# Designing an antibody Fv against an Smr domain-containing protein

The target is an Smr domain-containing protein from Gammaproteobacteria: MNDNDIITYCKPGLQKKRFQKLKNGALKIHFEIDLHGKTLAEANDFLDMHIPSLLEKNCNCGLIIHGKGYNSGPGGPKLKSFVQSYLIEHKDTLGFHSASPKDGGTGALYVLFKKHKEEENEKSI

The starting Fv, with VH and VL each numbered sequentially: VH: EVQLLESGGGLVQPGGSLRLSCAASGFTFDDYSMTWVRQAPGKGLEWVSSIGSLEINIYYADSVKGRFTISRDNSKNTLYLQMNSLRAEDTAVYYCAKARGDGVPRRALDLWGRGTLVTVSS VL: DIQMTQSPSSLSASVGDRVTITCRASQSIEEVLNWYQQKPGKAPKLLIYAADDLESGVPSRFSGSGSGTDFTLTISSLQPEDFATYYCQQSGISPYTFGQGTKLEIK

A model of the two together, with the target as the first chain:
């Protein structure tokens, strides 16, 4: 994975229009999580600690800053790859996309999770 | 009517402590990240600390980490900075500032208080 | 940490001049660059966010440009009230560092 690679994911069932808004940064951002400077273990623990409480508050759209691997050397951006895998495996993830340049570009991503009140409609997820 | 008002500055000896407060009014305080920025006399702006609206992301400049603690009380619309182990180089006007917090970009500081002076001197 | 370097440190210009101030980041910050104006004895005021977006209420003679590491603030026709110090700031990756400032004096 390269520093400038776009990472993108749209779970089957997420409306294309809603994913396009996520991709363009047009959804309201309720939270930021900044993982820059964290080890992979620290990043995992940080995400595990905070995402559940965010979802309980229906703060389901956010910006995750993972960096471009400036300090990762020739092996590439370990945090970027980790965040991609973490979010793909998370049960509540509806989609994510690398941020616009004004929000950090390929060093950050927008993420959308399921809303608590909307989970009764399983087909829309 | 939309404003930020800092208080709690003053003269303190090295090694002492102060607590700064910033009262917010005229906007939904809970929706925005908040920031302390300082400016030493005759010098430029220095970012000190930021706290997210949900208190998840808390950040400090290396020069203050371990000595300063940022916090907020959303029920009182108030931002705080607890400053311990103060040093002469902490002497500055301390500004409270509000991030835009909505869309792109989220951290530009669109509302600033008037500042409160902290002087650390023997 | 991302170092922000402004150029020039100070500048004198006449009313009506076009003024250009530059800001360079030590590594790419994409477009996450803000510009502030500070007049003597006053708090800073946001002018430009996200490299080129004009803050509400800021005169259209102010504009911003750039991406990556090189950014520019332009005042197209300098007015007497534009006498101030100008700061850039990156706000993408903590610490959210400011440039050292550019003092603009009116001749």
């Amino acid at each position: 994975m390269n520093d400038n690679d776009i990472i993108t994911y749209c779970k089957p069932g997420l409306q294309k229009k809603r994913f396009q808004k996520l991709k363009n940064g047009a959804l309201k951002i309720h939270f930021e999580i900044d993982l820059h400077g964290k080890t992979l273990a620290e990043a995992n623990d940080f995400l595990d600690m905070h995402i559940p409480s965010l979802l309980e508050k229906n703060c389901n759209c956010g910006l995750i800053i993972h960096g471009k691997g400036y300090n990762s050397g020739p092996g590439g951006p370990k945090l970027k790859s980790f965040v991609q895998s973490y979010l793909i495996e998370h049960k509540d993830t509806l989609g994510f996309h690398s941020a616009s340049p004004k929000d950090g570009g390929t060093g950050a991503l927008y993420v959308l999770f399921k809303k608590h009140k909307e989970e009764e409609n399983e087909k829309s997820i | 009517e939309v404003q930020l008002l800092e208080s709690g500055g003053g003269l303190v000896q090295p090694g002492g402590s102060l607590r700064l407060s910033c009262a917010a009014s005229g906007f939904t305080f809970d929706d925005y990240s908040m920031t302390w920025v300082r400016q030493a006399p005759g010098k430029g702006l220095e970012w000190v600390s930021s706290i997210g609206s949900l208190e998840i992301n808390i950040y400090y400049a290396d020069s203050v980490k371990g000595r300063f603690t940022i916090s907020r009380d959303n029920s009182k619309n108030t931002l705080y900075l607890q400053m311990n182990s103060l040093r002469a180089e902490d002497t500055a006007v301390y500004y409270c500032a509000k991030a835009r917090g909505d869309g792109v970009p989220r951290r530009a500081l669109d509302l600033w208080g008037r500042g409160t002076l902290v002087t650390v001197s023997s | 940490d991302i170092q922000m370097t402004q150029s020039p440190s100070s500048l004198s210009a006449s009313v009506g001049d076009r003024v250009t101030i530059t800001c360079r980041a030590s590594q790419s910050i994409e477009e996450v660059l803000n510009w502030y104006q500070q007049k003597p004895g006053k708090a800073p005021k946001l002018l430009i966010y996200a490299a080129d977006d004009l803050e509400s209420g800021v005169p259209s003679r102010f504009s911003g440009s750039g991406s990556g590491t090189d950014f520019t603030l332009t005042i197209s026709s300098l007015q007497p009230e534009d006498f101030a110090t100008y700061y850039c700031q990156q706000s993408g990756i903590s610490p959210y560092t400011f440039g050292q400032g550019t003092k603009l004096e009116i001749k």

All structures and binding outcomes here are computational predictions, not measurements.

## The light-chain loops

Step 1 is VL E31Q. E31 packs against the target's P101 and K102 and makes a backbone-to-backbone hydrogen bond with P101. The change is predicted to help binding. Q31 keeps all these contacts, and VH N57 now packs on the target's E32. Removing a negative charge may ease repulsion among nearby acidic groups, though the contacts do not settle the reason. This variant becomes the running best.

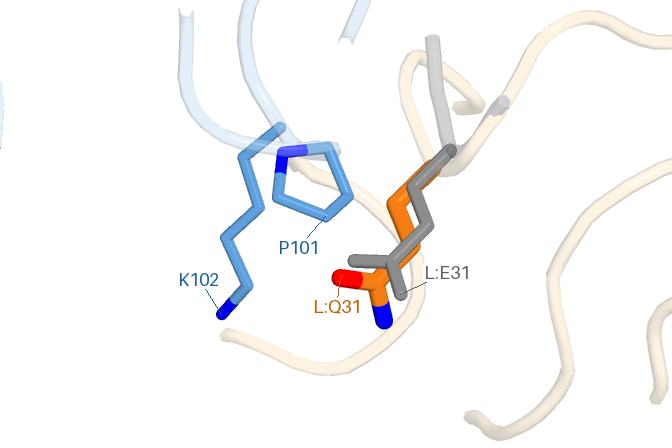
VL E31Q beside the target's P101 and K102, with the old side chain gray, the new one orange and target residues blue. The close-ups each come from a single predicted structure, whose polar contacts are dashed; some don't hold up in repeat predictions, and the text doesn't count them.

Step 2, VL S94P, replaces a serine that only grazes the target's D34. Adding it should make binding about the same. Proline grazes D34 too, while VH I56 gains contact with the target's F46 and VH Y59 a hydrogen bond to D34. Position 94 seems too peripheral to matter much, and the running best stays.

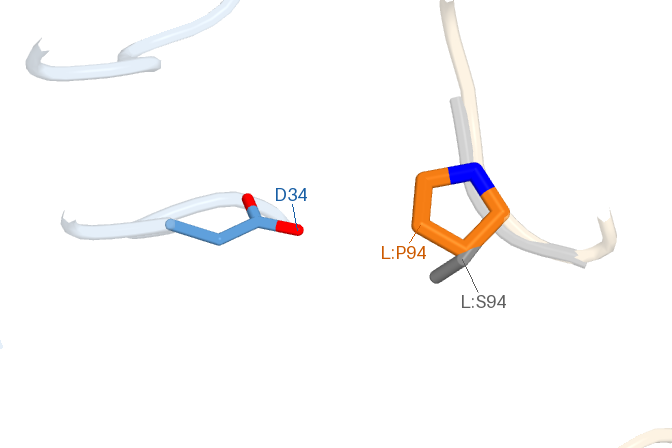
VL S94P near the target's D34.

Step 3 is VL Q31Y, at the glutamine lying against the target's P101 and K102. In this variant, the predicted interaction is greatly weakened. No reliable pose emerges, so there are no new contacts to read. A rigid ring may not fit where a slender, flexible chain does. Q31 is kept.

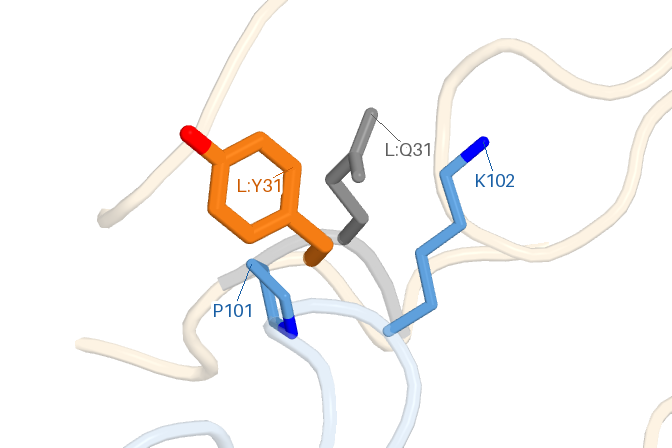
VL Q31Y with the target's P101 and K102.

Step 4 is VL V32L + VL D52S. V32 packs on the target's D103, and D52 forms a salt bridge with the target's K102. The predicted verdict is a loss. L32 reaches both K102 and D103, but S52 hardly meets the lysine. The missing salt bridge is a plausible cause, although the larger leucine could share the blame. Neither change is kept.

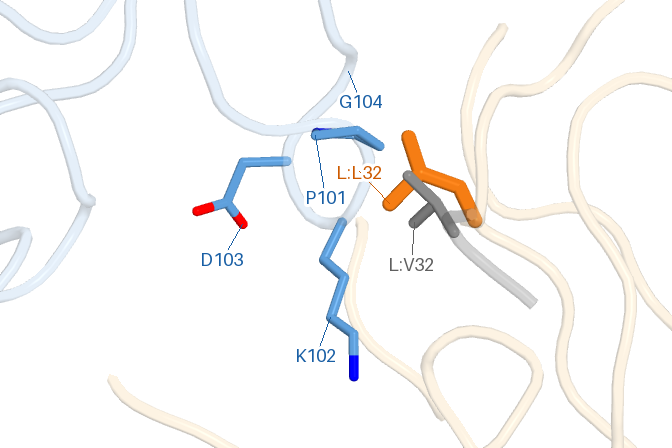
VL V32L beside the target's P101, K102, D103 and G104.

## The heavy-chain loops and their VL partners

Step 5, VH R107P, replaces an arginine that forms a salt bridge with the target's D103 in the running best. The proline form is modelled to grip the target less tightly. P107 makes no lasting contact, VH N57 and Y59 trade contacts with the target's E32 for hydrogen bonds to D34, and VH V104 leaves the target's F31. Proline probably costs both a charge pair and the preferred shape of CDR-H3. R107 stays.

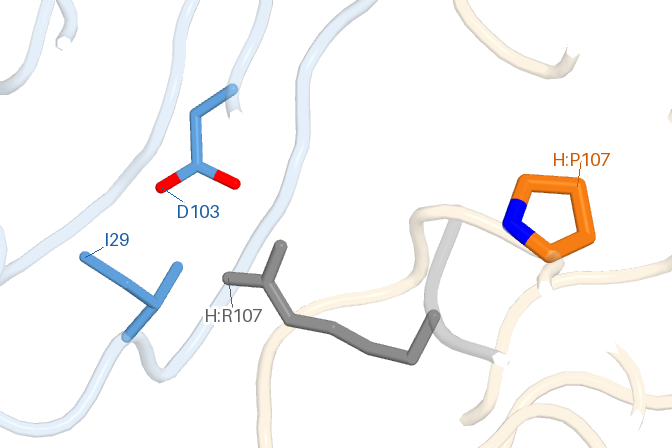
VH R107P with the target's I29 and D103.

Step 6 is VH N57D + VL D53V. N57 packs on the target's E32 and hydrogen-bonds to its backbone, while D53 forms a second salt bridge with the target's K102. Introduce both and you get essentially no shift in predicted binding. D57 keeps the asparagine's contacts, and V53 only brushes K102. New hydrogen bonds, from VH R106 and VL Y96 to the target's E32 and from VL A50 to K102, may offset the lost bridge. The running best is unchanged.

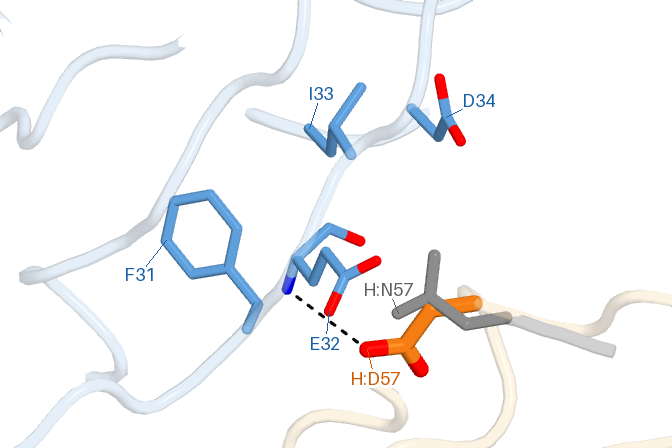
VH N57D beside the target's F31, E32, I33 and D34.

Step 7 is VH V104R + VL E30N. V104 packs on the target's F31 and E32. VL E30 forms a salt bridge with the target's K68 and rests on P101, G104 and G105. The pair is computed to hurt binding. R104 trades its packing for a salt bridge with the target's D103. N30 still touches the target's P101 and G104, and hydrogen-bonds to the G104 backbone, but loses K68 and G105. Either the lost greasy contact or the lost charge pair could be responsible, and both changes are dropped.

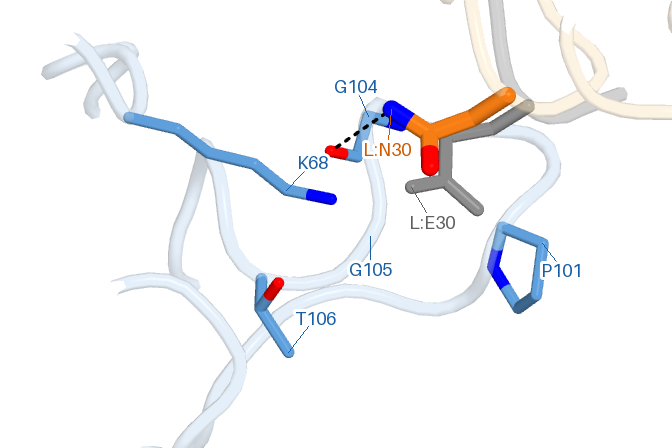
VL E30N among the target's K68, P101, G104, G105 and T106.

Step 8, VH R106S, removes an arginine that packs on the target's L63 and hydrogen-bonds to the backbone of D103. This change should leave binding much as it is. S106 has no stable contact, and VH N57 and Y59 shift from the target's E32 toward D34. The arginine's contacts seem dispensable when a small polar residue takes its place. With nothing gained, R106 remains.

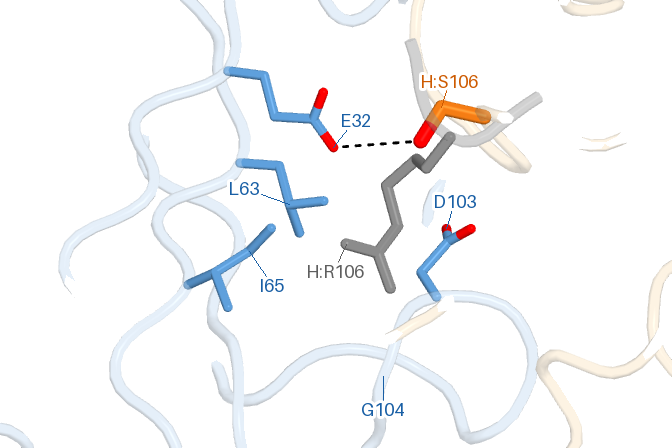
VH R106S with the target's E32, L63, I65, D103 and G104.

## Around the target's K102 and D103

Step 9 is VL A50W, at an alanine that packs on the target's K102. In the tryptophan variant, the modelled interaction is much weaker, and the complex has no dependable pose. The likely problem is space, since a double ring replaces a methyl group already touching the target. A50 is kept.

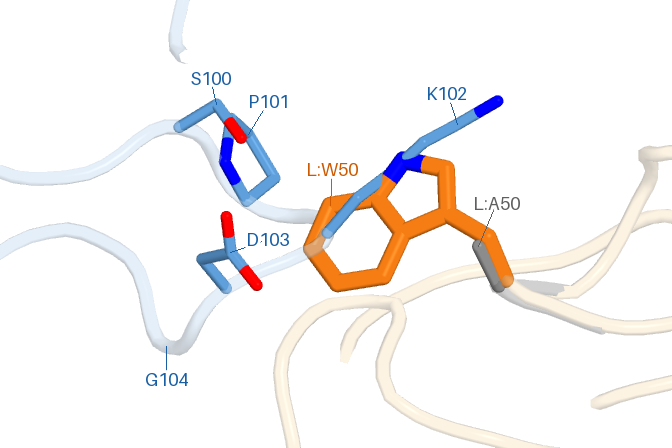
VL A50W, laid onto the earlier design's pose, with the target's S100, P101, K102, D103 and G104.

Step 10, VL Q31W, returns to the glutamine that packs on the target's P101 and K102 and bonds to the P101 backbone. The computed verdict is a large loss, again without a trustworthy pose. Tyrosine and tryptophan fare alike here, which suggests that this site suits a slim side chain. The change is discarded.

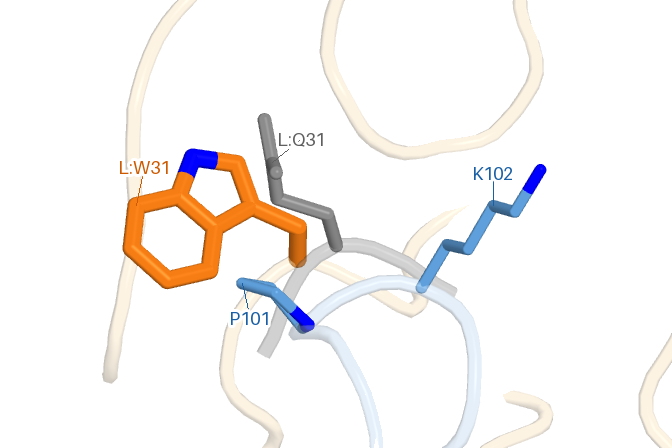
VL Q31W beside the target's P101 and K102.

Step 11 is VH D102P + VH R106W. D102 packs on the target's I29, and R106 contacts the target's L63 and D103. This form is expected to hold the target less tightly. P102 only skims the target's K28, W106 finds no steady partner, and VH R107 switches its salt bridge from the target's D103 to E32. CDR-H3 appears to be rearranged, but the two changes cannot be judged separately. Neither is carried forward.

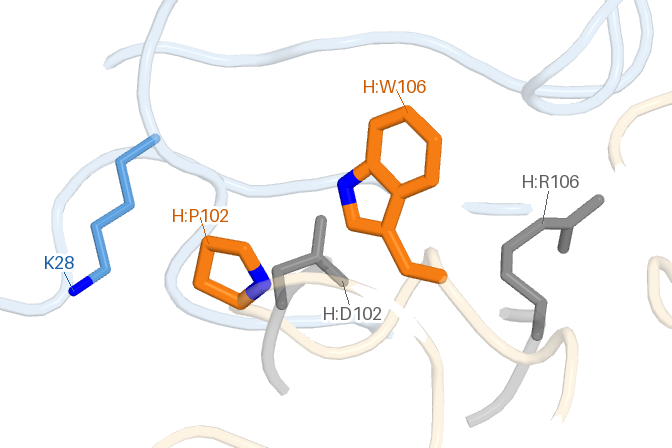
VH D102P + VH R106W near the target's K28, with the old binder laid onto the new pose.

Step 12, VL A50Y, again replaces the methyl group against the target's K102. Introduce it and you get a decline in predicted binding. Y50 still packs on the lysine, but the salt bridge from VL D52 to K102 disappears. The ring probably crowds that pairing, consistent with the larger penalty for the larger tryptophan. Alanine stays.

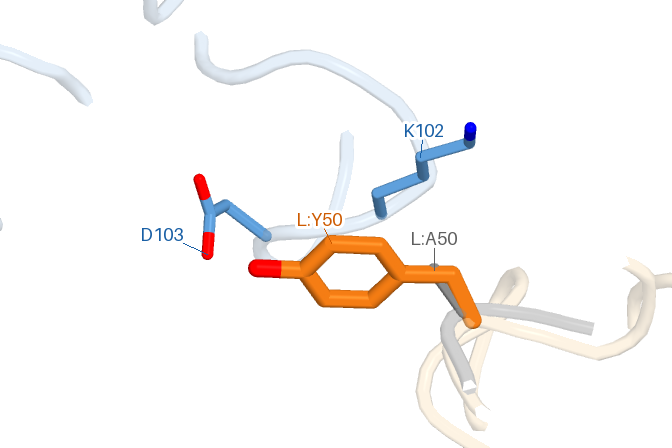
VL A50Y with the target's K102 and D103.

## CDR-L3 and the neighboring loops

Step 13 is VL G92Q, at a glycine with no lasting target contact. The change is predicted to help binding. Q92 packs on the target's G104 and hydrogen-bonds to its backbone. Elsewhere, VH Y59 gains a hydrogen bond to the target's D34, and VH V104 moves from the target's F31 to I29. A target glycine leaves its backbone accessible, and glutamine seems to have the reach and polarity to use it. The running best now carries VL E31Q + VL G92Q.

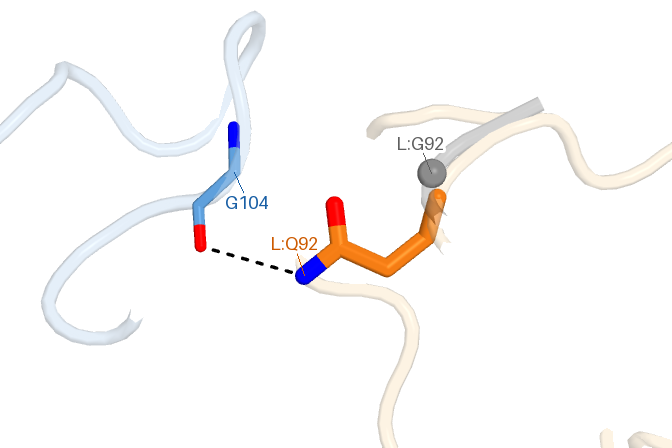
VL G92Q beside the target's G104.

Step 14 is VH R106L. In the new running best, R106 packs on the target's I65. Putting leucine here should make binding weaker. L106 makes no steady contact, and VH Y59 loses its hydrogen bond to the target's E32, though VL I93 gains contact with the target's H36. Since serine is tolerated in step 8, lost arginine contacts are an incomplete explanation. Bulky hydrophobic residues may suit this position poorly, which would also fit step 11. R106 is retained.

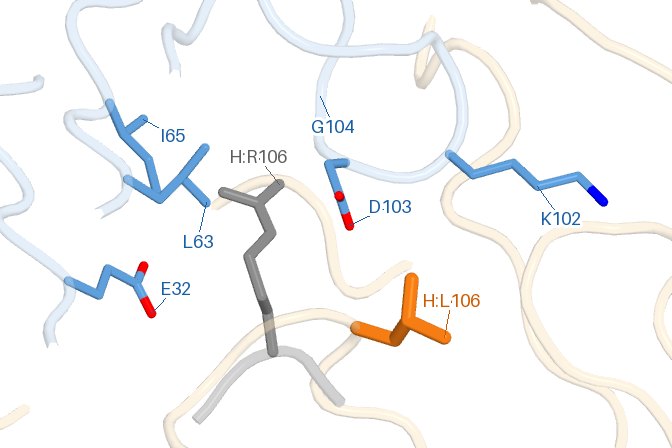
VH R106L with the target's E32, L63, I65, K102, D103 and G104.

Step 15, VL E30D, shortens the acid that pairs with the target's K68 and lies on P101, G104 and G105. In this variant, the predicted interaction is roughly preserved. D30 keeps the salt bridge and the P101 contact but leaves both glycines, and VL Q92 loses its hydrogen bond to the target's G104. Charge may matter more than length here, in keeping with step 7. The running best keeps E30.

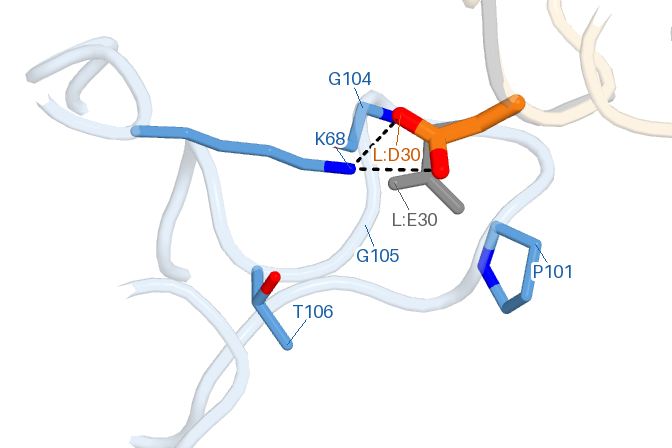
VL E30D among the target's K68, P101, G104, G105 and T106.

Step 16 is VH N57E + VL S94P. N57 packs on the target's E32 and bonds to its backbone, while S94 now has no consistent target contact. The predicted verdict is a gain. E57 lies along the target's E32, I33 and D34 and hydrogen-bonds to the D34 backbone, and VH V104 regains the target's F31. P94 has no steady contact either. Glutamate's extra reach may outweigh its unfavorable closeness to the negative D34, as the shorter aspartate in step 6 merely keeps the old contacts. S94P alone is neutral in step 2, which points toward N57E, but that test uses an earlier design and N57E is never tried alone. Both changes are kept.

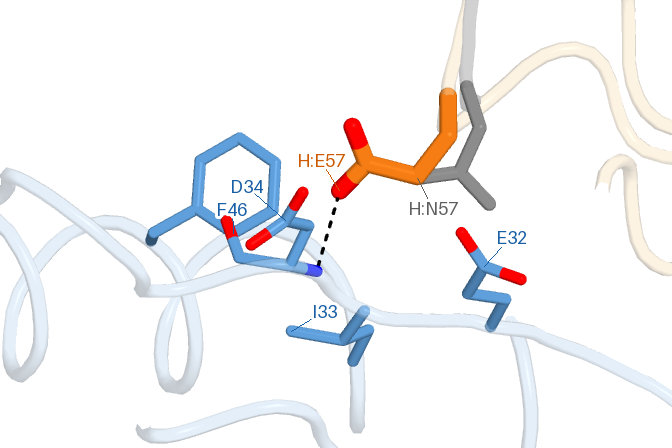
VH N57E with the target's E32, I33, D34 and F46.

## The whole interface

The best design overall carries VH N57E + VL E31Q + VL G92Q + VL S94P. It is predicted to bind far better than the start, and its interface is modelled with confidence.

Its sequence is: VH: EVQLLESGGGLVQPGGSLRLSCAASGFTFDDYSMTWVRQAPGKGLEWVSSIGSLEIEIYYADSVKGRFTISRDNSKNTLYLQMNSLRAEDTAVYYCAKARGDGVPRRALDLWGRGTLVTVSS VL: DIQMTQSPSSLSASVGDRVTITCRASQSIEQVLNWYQQKPGKAPKLLIYAADDLESGVPSRFSGSGSGTDFTLTISSLQPEDFATYYCQQSQIPPYTFGQGTKLEIK

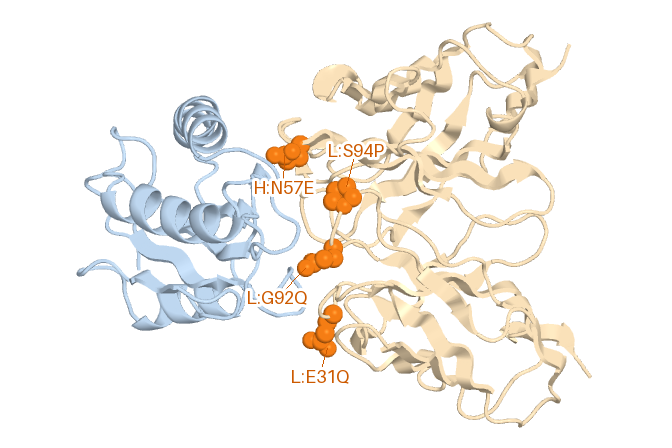
The final complex, with the target pale blue, the binder pale orange and side chains that differ from the start as orange spheres.

On the VL side, the predictions favor a close, polar fit around the target's loop from P101 to G105. That means glutamine at VL 31 against the target's P101 and K102, a small residue at VL 50, and glutamine at VL 92 reaching the target's G104 backbone. They also favor complementary charges: an acid of either length at VL 30 for the target's K68, VL D52 for K102, and VH R107 for D103. The support for the two acids comes partly from paired changes, and VL D53 appears more negotiable.

On the VH side, the predictions favor a long polar side chain at 57 along the target's E32–D34 strand, with VH Y59 hydrogen-bonding alongside. Hydrophobic packing comes from VH V104 on the target's I29 and F31, VH I56 on F46, H50 and L54, and VH L54 on C59, although these last two binder positions are untested.

The predictions argue against aromatic rings at VL 31 and VL 50, proline at VH 107 and bulky hydrophobic residues at VH 106. Added bulk is computed to pay off where it appears to reach accessible target backbone, and to cost most where the fit already looks snug.